# Reading the interface between a minibinder and a rubrerythrin domain

The starting design is a 69-residue minibinder that lays two helices against a largely helical face of its target, a rubrerythrin diiron-binding domain-containing protein from Calditrichota.

Target sequence: MSKLSPESLHALLMAMQNEQDTVQIYEHMLRHVTNPQARELLHRLIVEEHNHEQKIKERFFEGGGEMVEESKIIGMDEKFPDRGQIFHVELENCNVSELVNIAIESEQMNRDFYRSQEKRARHNEVKEIFKWLAEQEEIHISNLRNEYGSYLT

Starting design: MTERERLKDLILRAFENAEKAQKSPDTEELIYFQSLRTVVFNAFVRGESVEEETLEEFEALIKKYEALN

In silico complex, binder last:
Amino acid sequence: MSKLSPESLHALLMAMQNEQDTVQIYEHMLRHVTNPQARELLHRLIVEEHNHEQKIKERFFEGGGEMVEESKIIGMDEKFPDRGQIFHVELENCNVSELVNIAIESEQMNRDFYRSQEKRARHNEVKEIFKWLAEQEEIHISNLRNEYGSYLT
Amino acid sequence: MTERERLKDLILRAFENAEKAQKSPDTEELIYFQSLRTVVFNAFVRGESVEEETLEEFEALIKKYEALN
């Protein structure tokens, strides 16, 4: 893969942050859930989000990101956008049902972001990872809607 | 080796061993490894340092997985 533009590298960094934010939601859910099957689903989802991060990290390095500090990607962005700090405060006040809804909304937002990035990307390998990420988020949305609810009942 | 070079080395070794780590029957260990990888990667990208104990734990897990076939 040839070197990626700063815009593409920044999009990959945003994707990594999105996946990390979602892990934190699942970890908060684990603090509130005692049902063994629901906990097993959450552990599986956490492992899968980290696998998504792994693929994004690999693309970032293959695209030349390991040679560039964050501050040099898209100018004056001093750190990743940090939705997680506000998100974490709100998560601590949520019951399990609210956390599940927040997790679904987070995955939908991630999916929509990845679909947008797929359309904008000019390099096929960047298009492919964003397409794959959007598909993975659809699977997680389905898991949360269908499987998690059945374990709580 | 500079700290930045050490972080990069650990990150690349963790990438090379991700599949072996995925085969671990110990899900809690796997998630911990993945979490340490995220901490170290974020520090590398941000130009930040990582606690020595964290790097030692991360490298210990990497070495464990490197020793598997």
């Amino acid at each position: 893969m040839s070197k990626l533009s700063p815009e593409s590298l920044h999009a990959l960094l945003m994707a990594m942050q999105n996946e990390q934010d979602t892990v934190q939601i699942y970890e908060h859910m684990l603090r509130h859930v005692t049902n063994p099957q629901a906990r097993e689903l959450l552990h599986r989802l956490i492992v899968e989000e980290h696998n998504h991060e792994q693929k994004i990290k690999e693309r970032f390095f293959e695209g030349g990101g390991e040679m560039v500090e964050e501050s040099k990607i898209i100018g004056m962005d001093e750190k990743f956008p940090d939705r997680g700090q506000i998100f974490h405060v709100e998560l601590e006040n949520c019951n399990v049902s609210e956390l599940v809804n927040i997790a679904i909304e987070s995955e939908q937002m991630n999916r929509d972001f990845y679909r947008s990035q797929e359309k904008r990307a000019r390099h096929n390998e960047v298009k492919e990872i964003f397409k794959w990420l959007a598909e993975q988020e659809e699977i997680h949305i389905s898991n949360l809607r269908n499987e998690y609810g059945s374990y709580l009942t | 080796m500079t700290e930045r070079e050490r972080l990069k080395d650990l990150i690349l070794r963790a990438f090379e061993n991700a599949e072996k780590a995925q085969k671990s029957p110990d899900t809690e260990e796997l998630i911990y490894f993945q979490s340490l990888r995220t901490v170290v990667f974020n520090a590398f990208v941000r130009g930040e340092s990582v606690e020595e104990e964290t790097l030692e734990e991360f490298e210990a897990l990497i070495k464990k997985y490197e020793a598997l076939n």

The binder's helix 2 runs from target H43 and V47, across a polar stretch around Q20, E53 and K57, to a hydrophobic patch formed by L13, M16, F60 and F61. Helix 1 lies alongside, covering target Q54 and F61. All structures and binding outcomes described here come from computation, not measurement.

## The hydrophobic patch

Binder F41, on helix 2, rests against target M16, K57, F60 and F61. What does F41→I do?

Result: Computed binding goes down sharply, and the starting design stays. The variant has no reliably predicted placement, so there are no new contacts to interpret. A short, branched side chain may be unable to fill the ring's space.

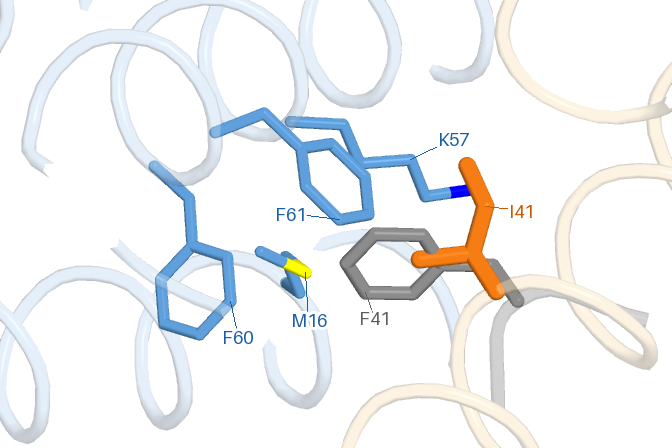
F41→I beside target M16, K57, F60 and F61, with the old side chain gray, the new one orange and target residues blue. Dashes in these pictures mark polar contacts in a single prediction; the text counts only contacts that most of the models share.

How does F41→V fare among the same target residues, M16, K57, F60 and F61?

Result: It is far inferior by the score. Valine reaches target K57 and F61 but not M16 or F60, and binder L12 loses touch with F61. Hydrophobicity without reach appears insufficient.

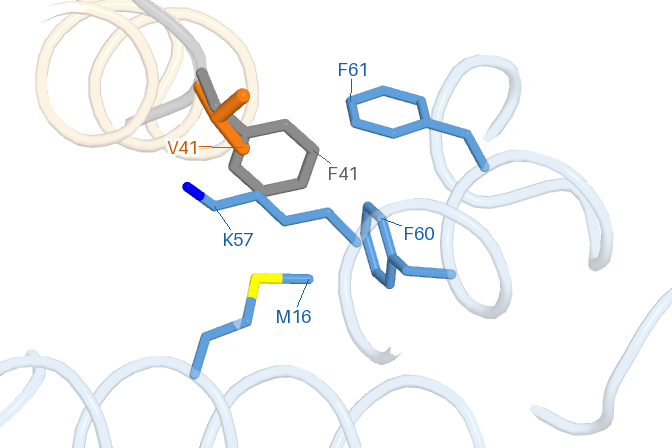
F41→V with target M16, K57, F60 and F61.

## Along the target helix from H43 to Q54

Binder T27, near the start of helix 2, lies against target H43. What follows from T27→I?

Result: The modelled interaction gets stronger, making this the best design so far, and I27 is carried forward. Isoleucine keeps target H43 and adds V47, probably because it offers more nonpolar surface than threonine. Elsewhere, binder R46 gains a salt bridge to target E70.

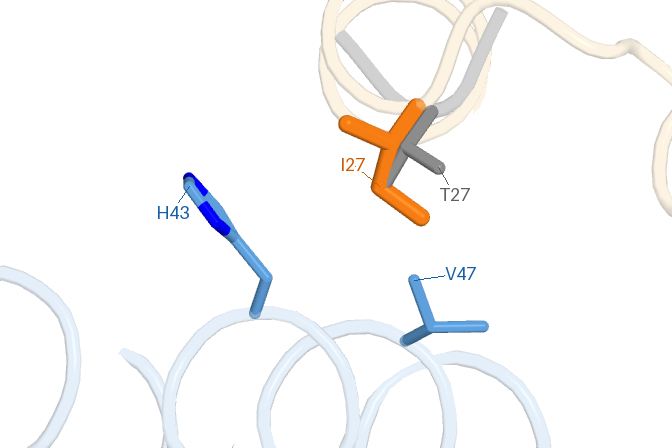
T27→I with target H43 and V47.

One turn along helix 2, binder L30 contacts target V47. What is the effect of L30→V?

Result: The variant underperforms the best design so far in silico. Valine makes no lasting target contact, presumably because it is too short. A new hydrogen bond from binder R37 to the backbone of target H50 does not make up the difference.

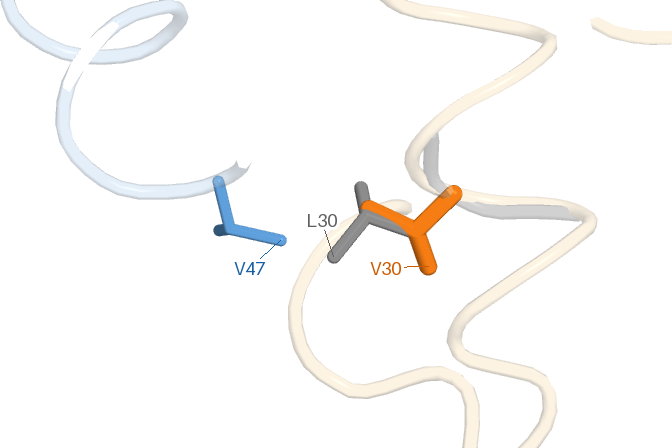
L30→V with target V47.

Binder A18, on helix 1, only grazes target Q54. How does the larger side chain of A18→L fare?

Result: Computed binding falls steeply, and no dependable bound arrangement emerges. Contacts therefore cannot explain the loss, though there may be too little room for leucine.

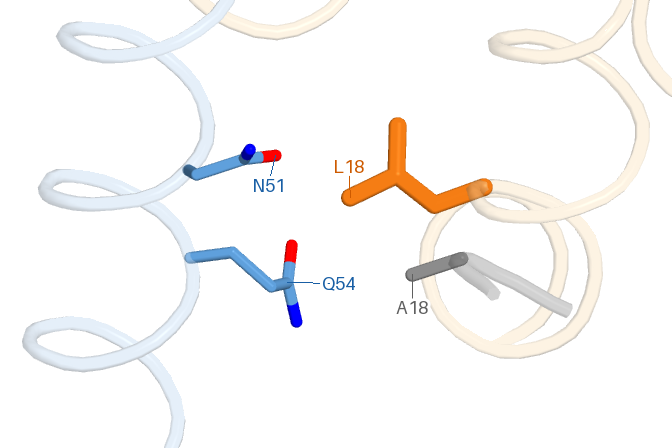
A18→L with target N51 and Q54.

## The patch and its neighbouring loop

Binder F41 sets its ring among target M16, K57, F60 and F61. What happens when F41→Y adds a hydroxyl?

Result: The modelled interaction gets much weaker. Tyrosine touches target M16, K57 and M67 but leaves F60 and F61, while binder V45 and R46 lose target E70. The hydroxyl probably fits poorly in the nonpolar patch and displaces the ring.

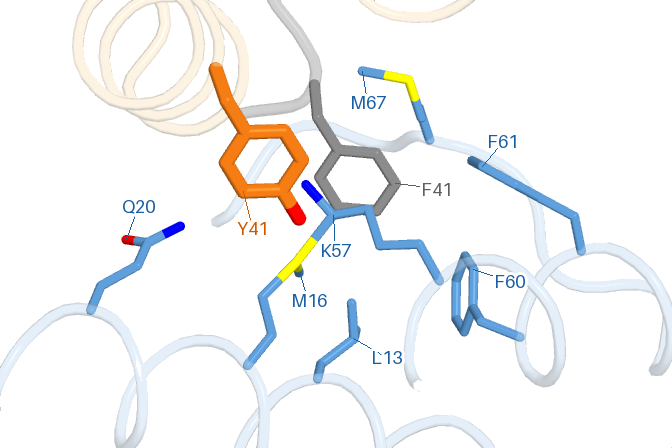
F41→Y with target residues including M16, K57, F60, F61 and M67.

In the best design so far, binder K8 on helix 1 lies along the target's loop residue E66 and forms a salt bridge with it. What does K8→A change?

Result: By the score, this variant is greatly inferior. Alanine has no stable contact, and binder V45 and R46 let go of target E70. The long, positive lysine may help hold this acidic stretch against the binder.

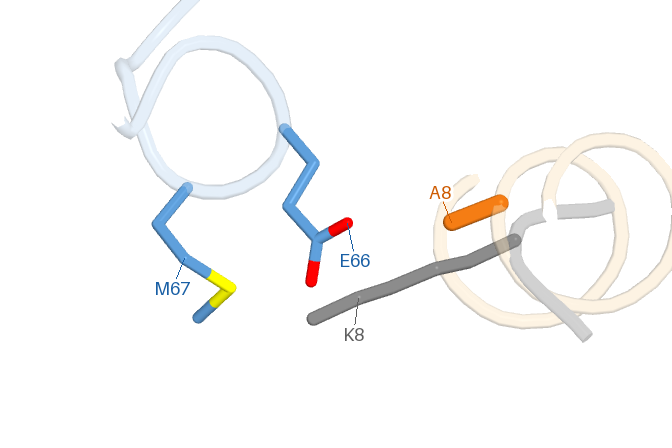
K8→A with target E66 and M67.

Binder F41 touches the target's positive K57 as well as M16, F60 and F61. How does a negative charge, F41→E, perform?

Result: It underperforms by a wide margin in silico. Glutamate forms a salt bridge with target K57 and a hydrogen bond with Q54, but sits near the like-charged E53. Binder I11 and L12 lose target F61, and binder K8 loses its salt bridge. New contacts, binder E28 with target R39 and binder V45 with target M67, apparently cannot repay the lost hydrophobic packing.

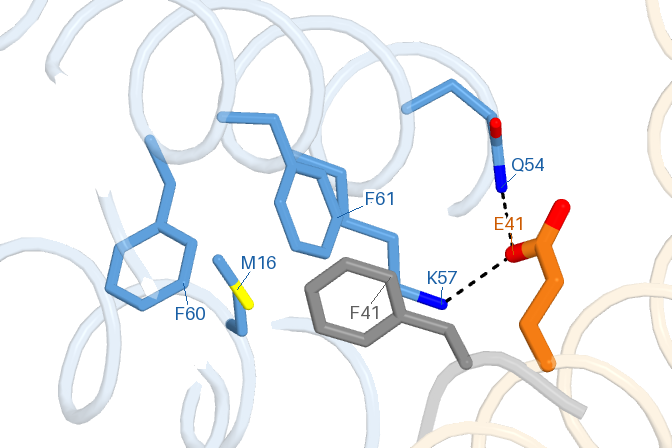
F41→E with target M16, Q54, K57, F60 and F61.

## The start and middle of helix 2

Binder E28 makes only glancing contact with target H43. What comes of E28→P?

Result: Computed binding goes down. Proline has no steady partner, and binder I27 slips off target V47. Its constrained backbone may shift the start of the helix, although losing glutamate could matter in itself.

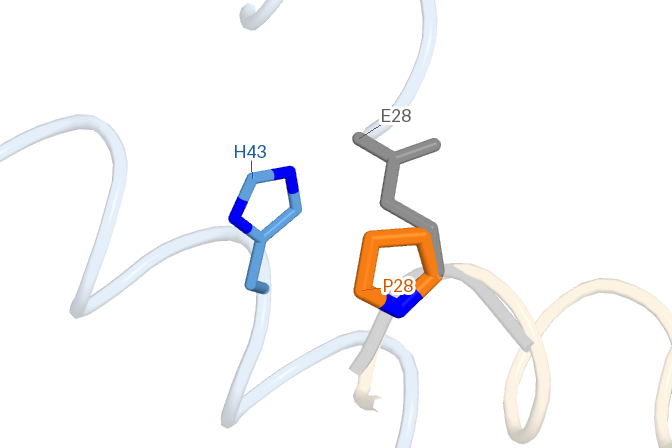
E28→P with target H43.

Binder T38 sits against target Q20 and hydrogen-bonds to E53 and K57. What does T38→E do in this polar setting?

Result: The modelled interaction weakens greatly. Glutamate keeps target Q20 but loses those hydrogen bonds and brings its charge close to E53, while binder R37 gains a bond to the target's H50 backbone. A small hydroxyl that both donates and accepts hydrogen bonds seems better suited between opposite charges.

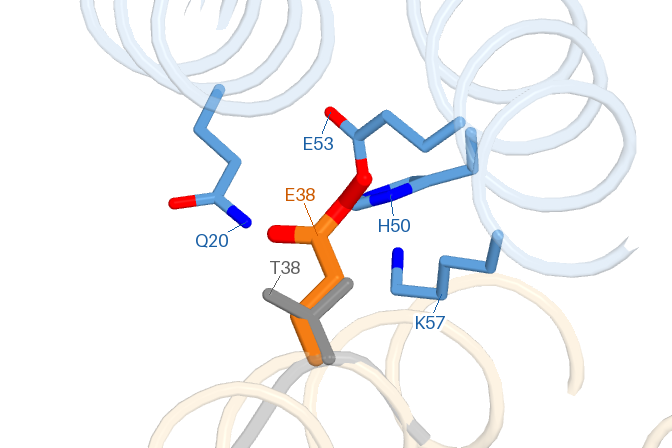
T38→E with target Q20, H50, E53 and K57.

Back where binder E28 brushes target H43, how does E28→T compare with the best design so far?

Result: It scores as far inferior. Threonine makes no persistent target contact, but so small a change does not explain the drop. Since proline also loses here, glutamate may contribute through its charge or by stabilizing the start of the helix.

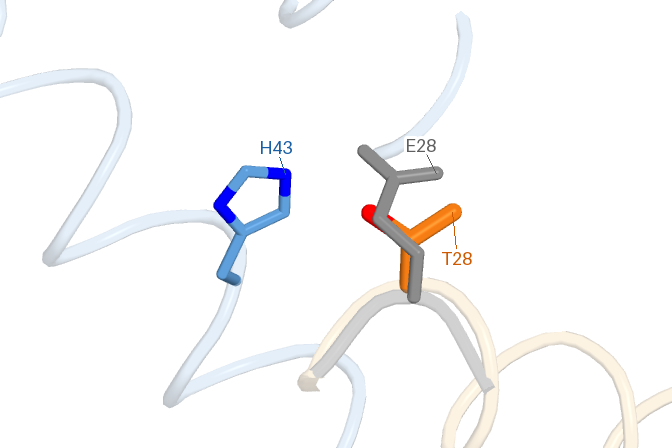
E28→T with target H43.

## Around target F60 and F61

Binder V45, on helix 2, contacts target L13, F60 and E70, and shares a backbone hydrogen bond with E70. What is the outcome of V45→A?

Result: Computed binding decreases. Alanine retains only a light touch on target L13, suggesting that valine's extra bulk is needed to cover this edge of the patch.

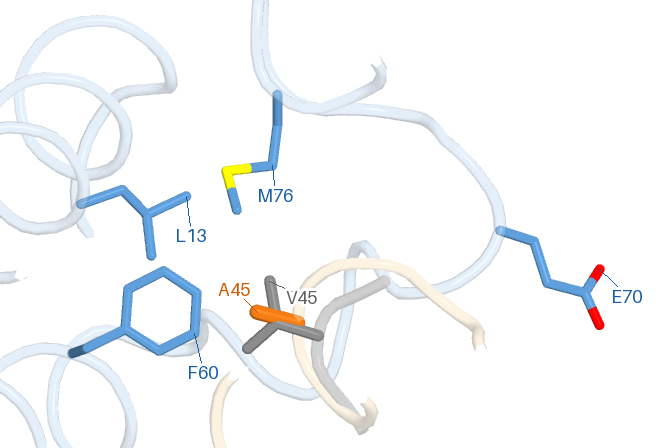
V45→A with target L13, F60, E70 and M76.

What if F41→D puts a short acidic side chain where the binder's ring meets target M16, K57, F60 and F61?

Result: In silico, the variant underperforms heavily. Aspartate holds only target K57, with a salt bridge. Binder I11 and L12 lose target F61, and binder F15 loses target Q54. As with the other replacements here, the likely problem is the loss of a large, wholly nonpolar ring.

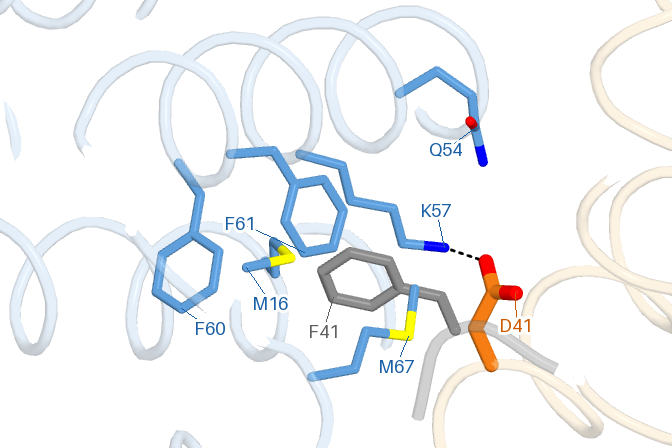
F41→D with target M16, Q54, K57, F60, F61 and M67.

Binder F15, on helix 1, spreads across target Q54, K57, E58 and F61. How does this partly polar surface receive F15→Y?

Result: A much weaker modelled interaction follows. Tyrosine keeps only target Q54 and E58. Binder L12 loses target F61, binder T38 loses its bond to target K57, and target L13 trades binder V45 for F41. The hydroxyl may move the ring enough to disturb both helices.

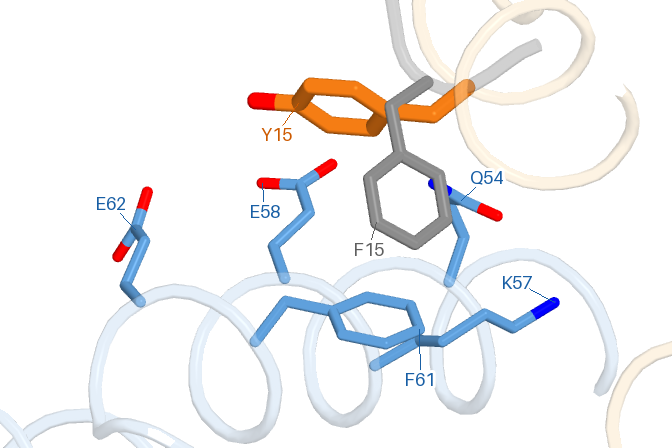
F15→Y with target Q54, K57, E58, F61 and E62.

Binder V45 meets target L13, F60 and E70. What does a larger, more polar side chain, V45→H, bring?

Result: The variant is inferior by the score. Histidine touches target L13 but neither F60 nor E70. Together with alanine, this suggests a preference for a medium-sized nonpolar side chain.

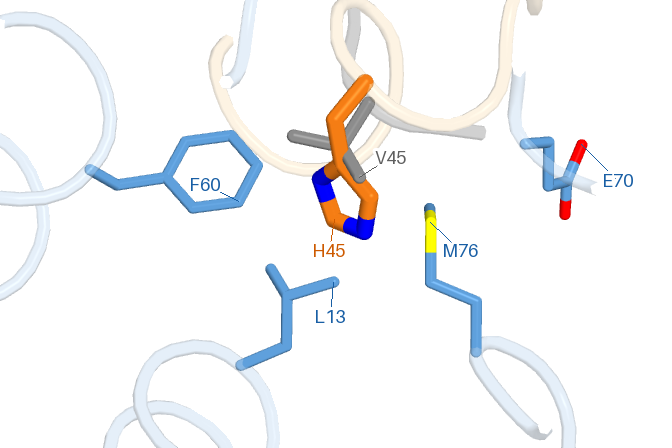
V45→H with target L13, F60, E70 and M76.

## The polar centre

Binder R37, on helix 2, lies against target Q54 and hydrogen-bonds to it, with its positive charge near target K57. What does R37→N do?

Result: Computed binding goes up, and the mutation is kept. Asparagine gives up target Q54 and hydrogen-bonds to K57, plausibly turning a repulsion into an attraction. Binder K8, Q34 and F41 gain packing with target F61, V47 and L13, respectively. Binder V45 and R46 lose target E70, so those contacts appear dispensable.

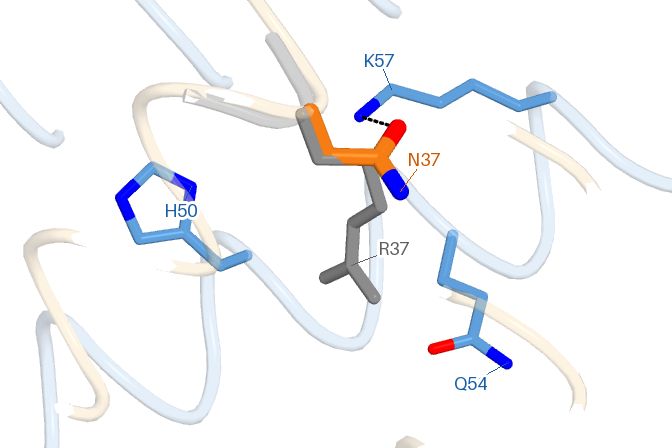
R37→N with target H50, Q54 and K57.

## The whole interface

The best design overall carries T27→I and R37→N, and it far outperforms the starting design in silico.

Final design: MTERERLKDLILRAFENAEKAQKSPDIEELIYFQSLNTVVFNAFVRGESVEEETLEEFEALIKKYEALN

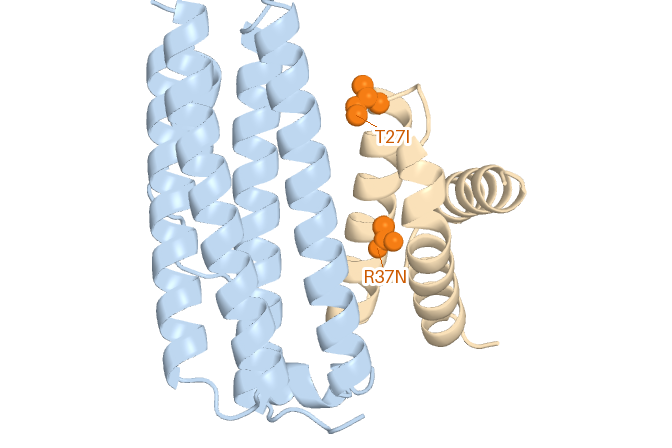
The final complex, with the target pale blue, the binder pale orange and the side chains changed by T27→I and R37→N as orange spheres.

The predictions favor phenylalanine at binder positions 41 and 15, the first in the target's hydrophobic patch and the second across target K57 and F61. Binder I11, L12 and F44 also cover F61, though they are not varied here. Around this core, the predictions favor valine at binder position 45 and a lysine at 8 that reaches target E66. At the other end, binder I27 and L30 supply nonpolar side chains long enough to meet target V47.

In the polar centre, the predictions favor compact, neutral hydrogen-bonding residues, binder N37 and T38. They also favor leaving binder A18 and E28 alone, for reasons the contacts do not settle. They disfavor adding a hydroxyl to F15 or F41, shrinking the binder's hydrophobic contact residues, putting an acid into the patch, and placing a like charge beside target E53 or K57.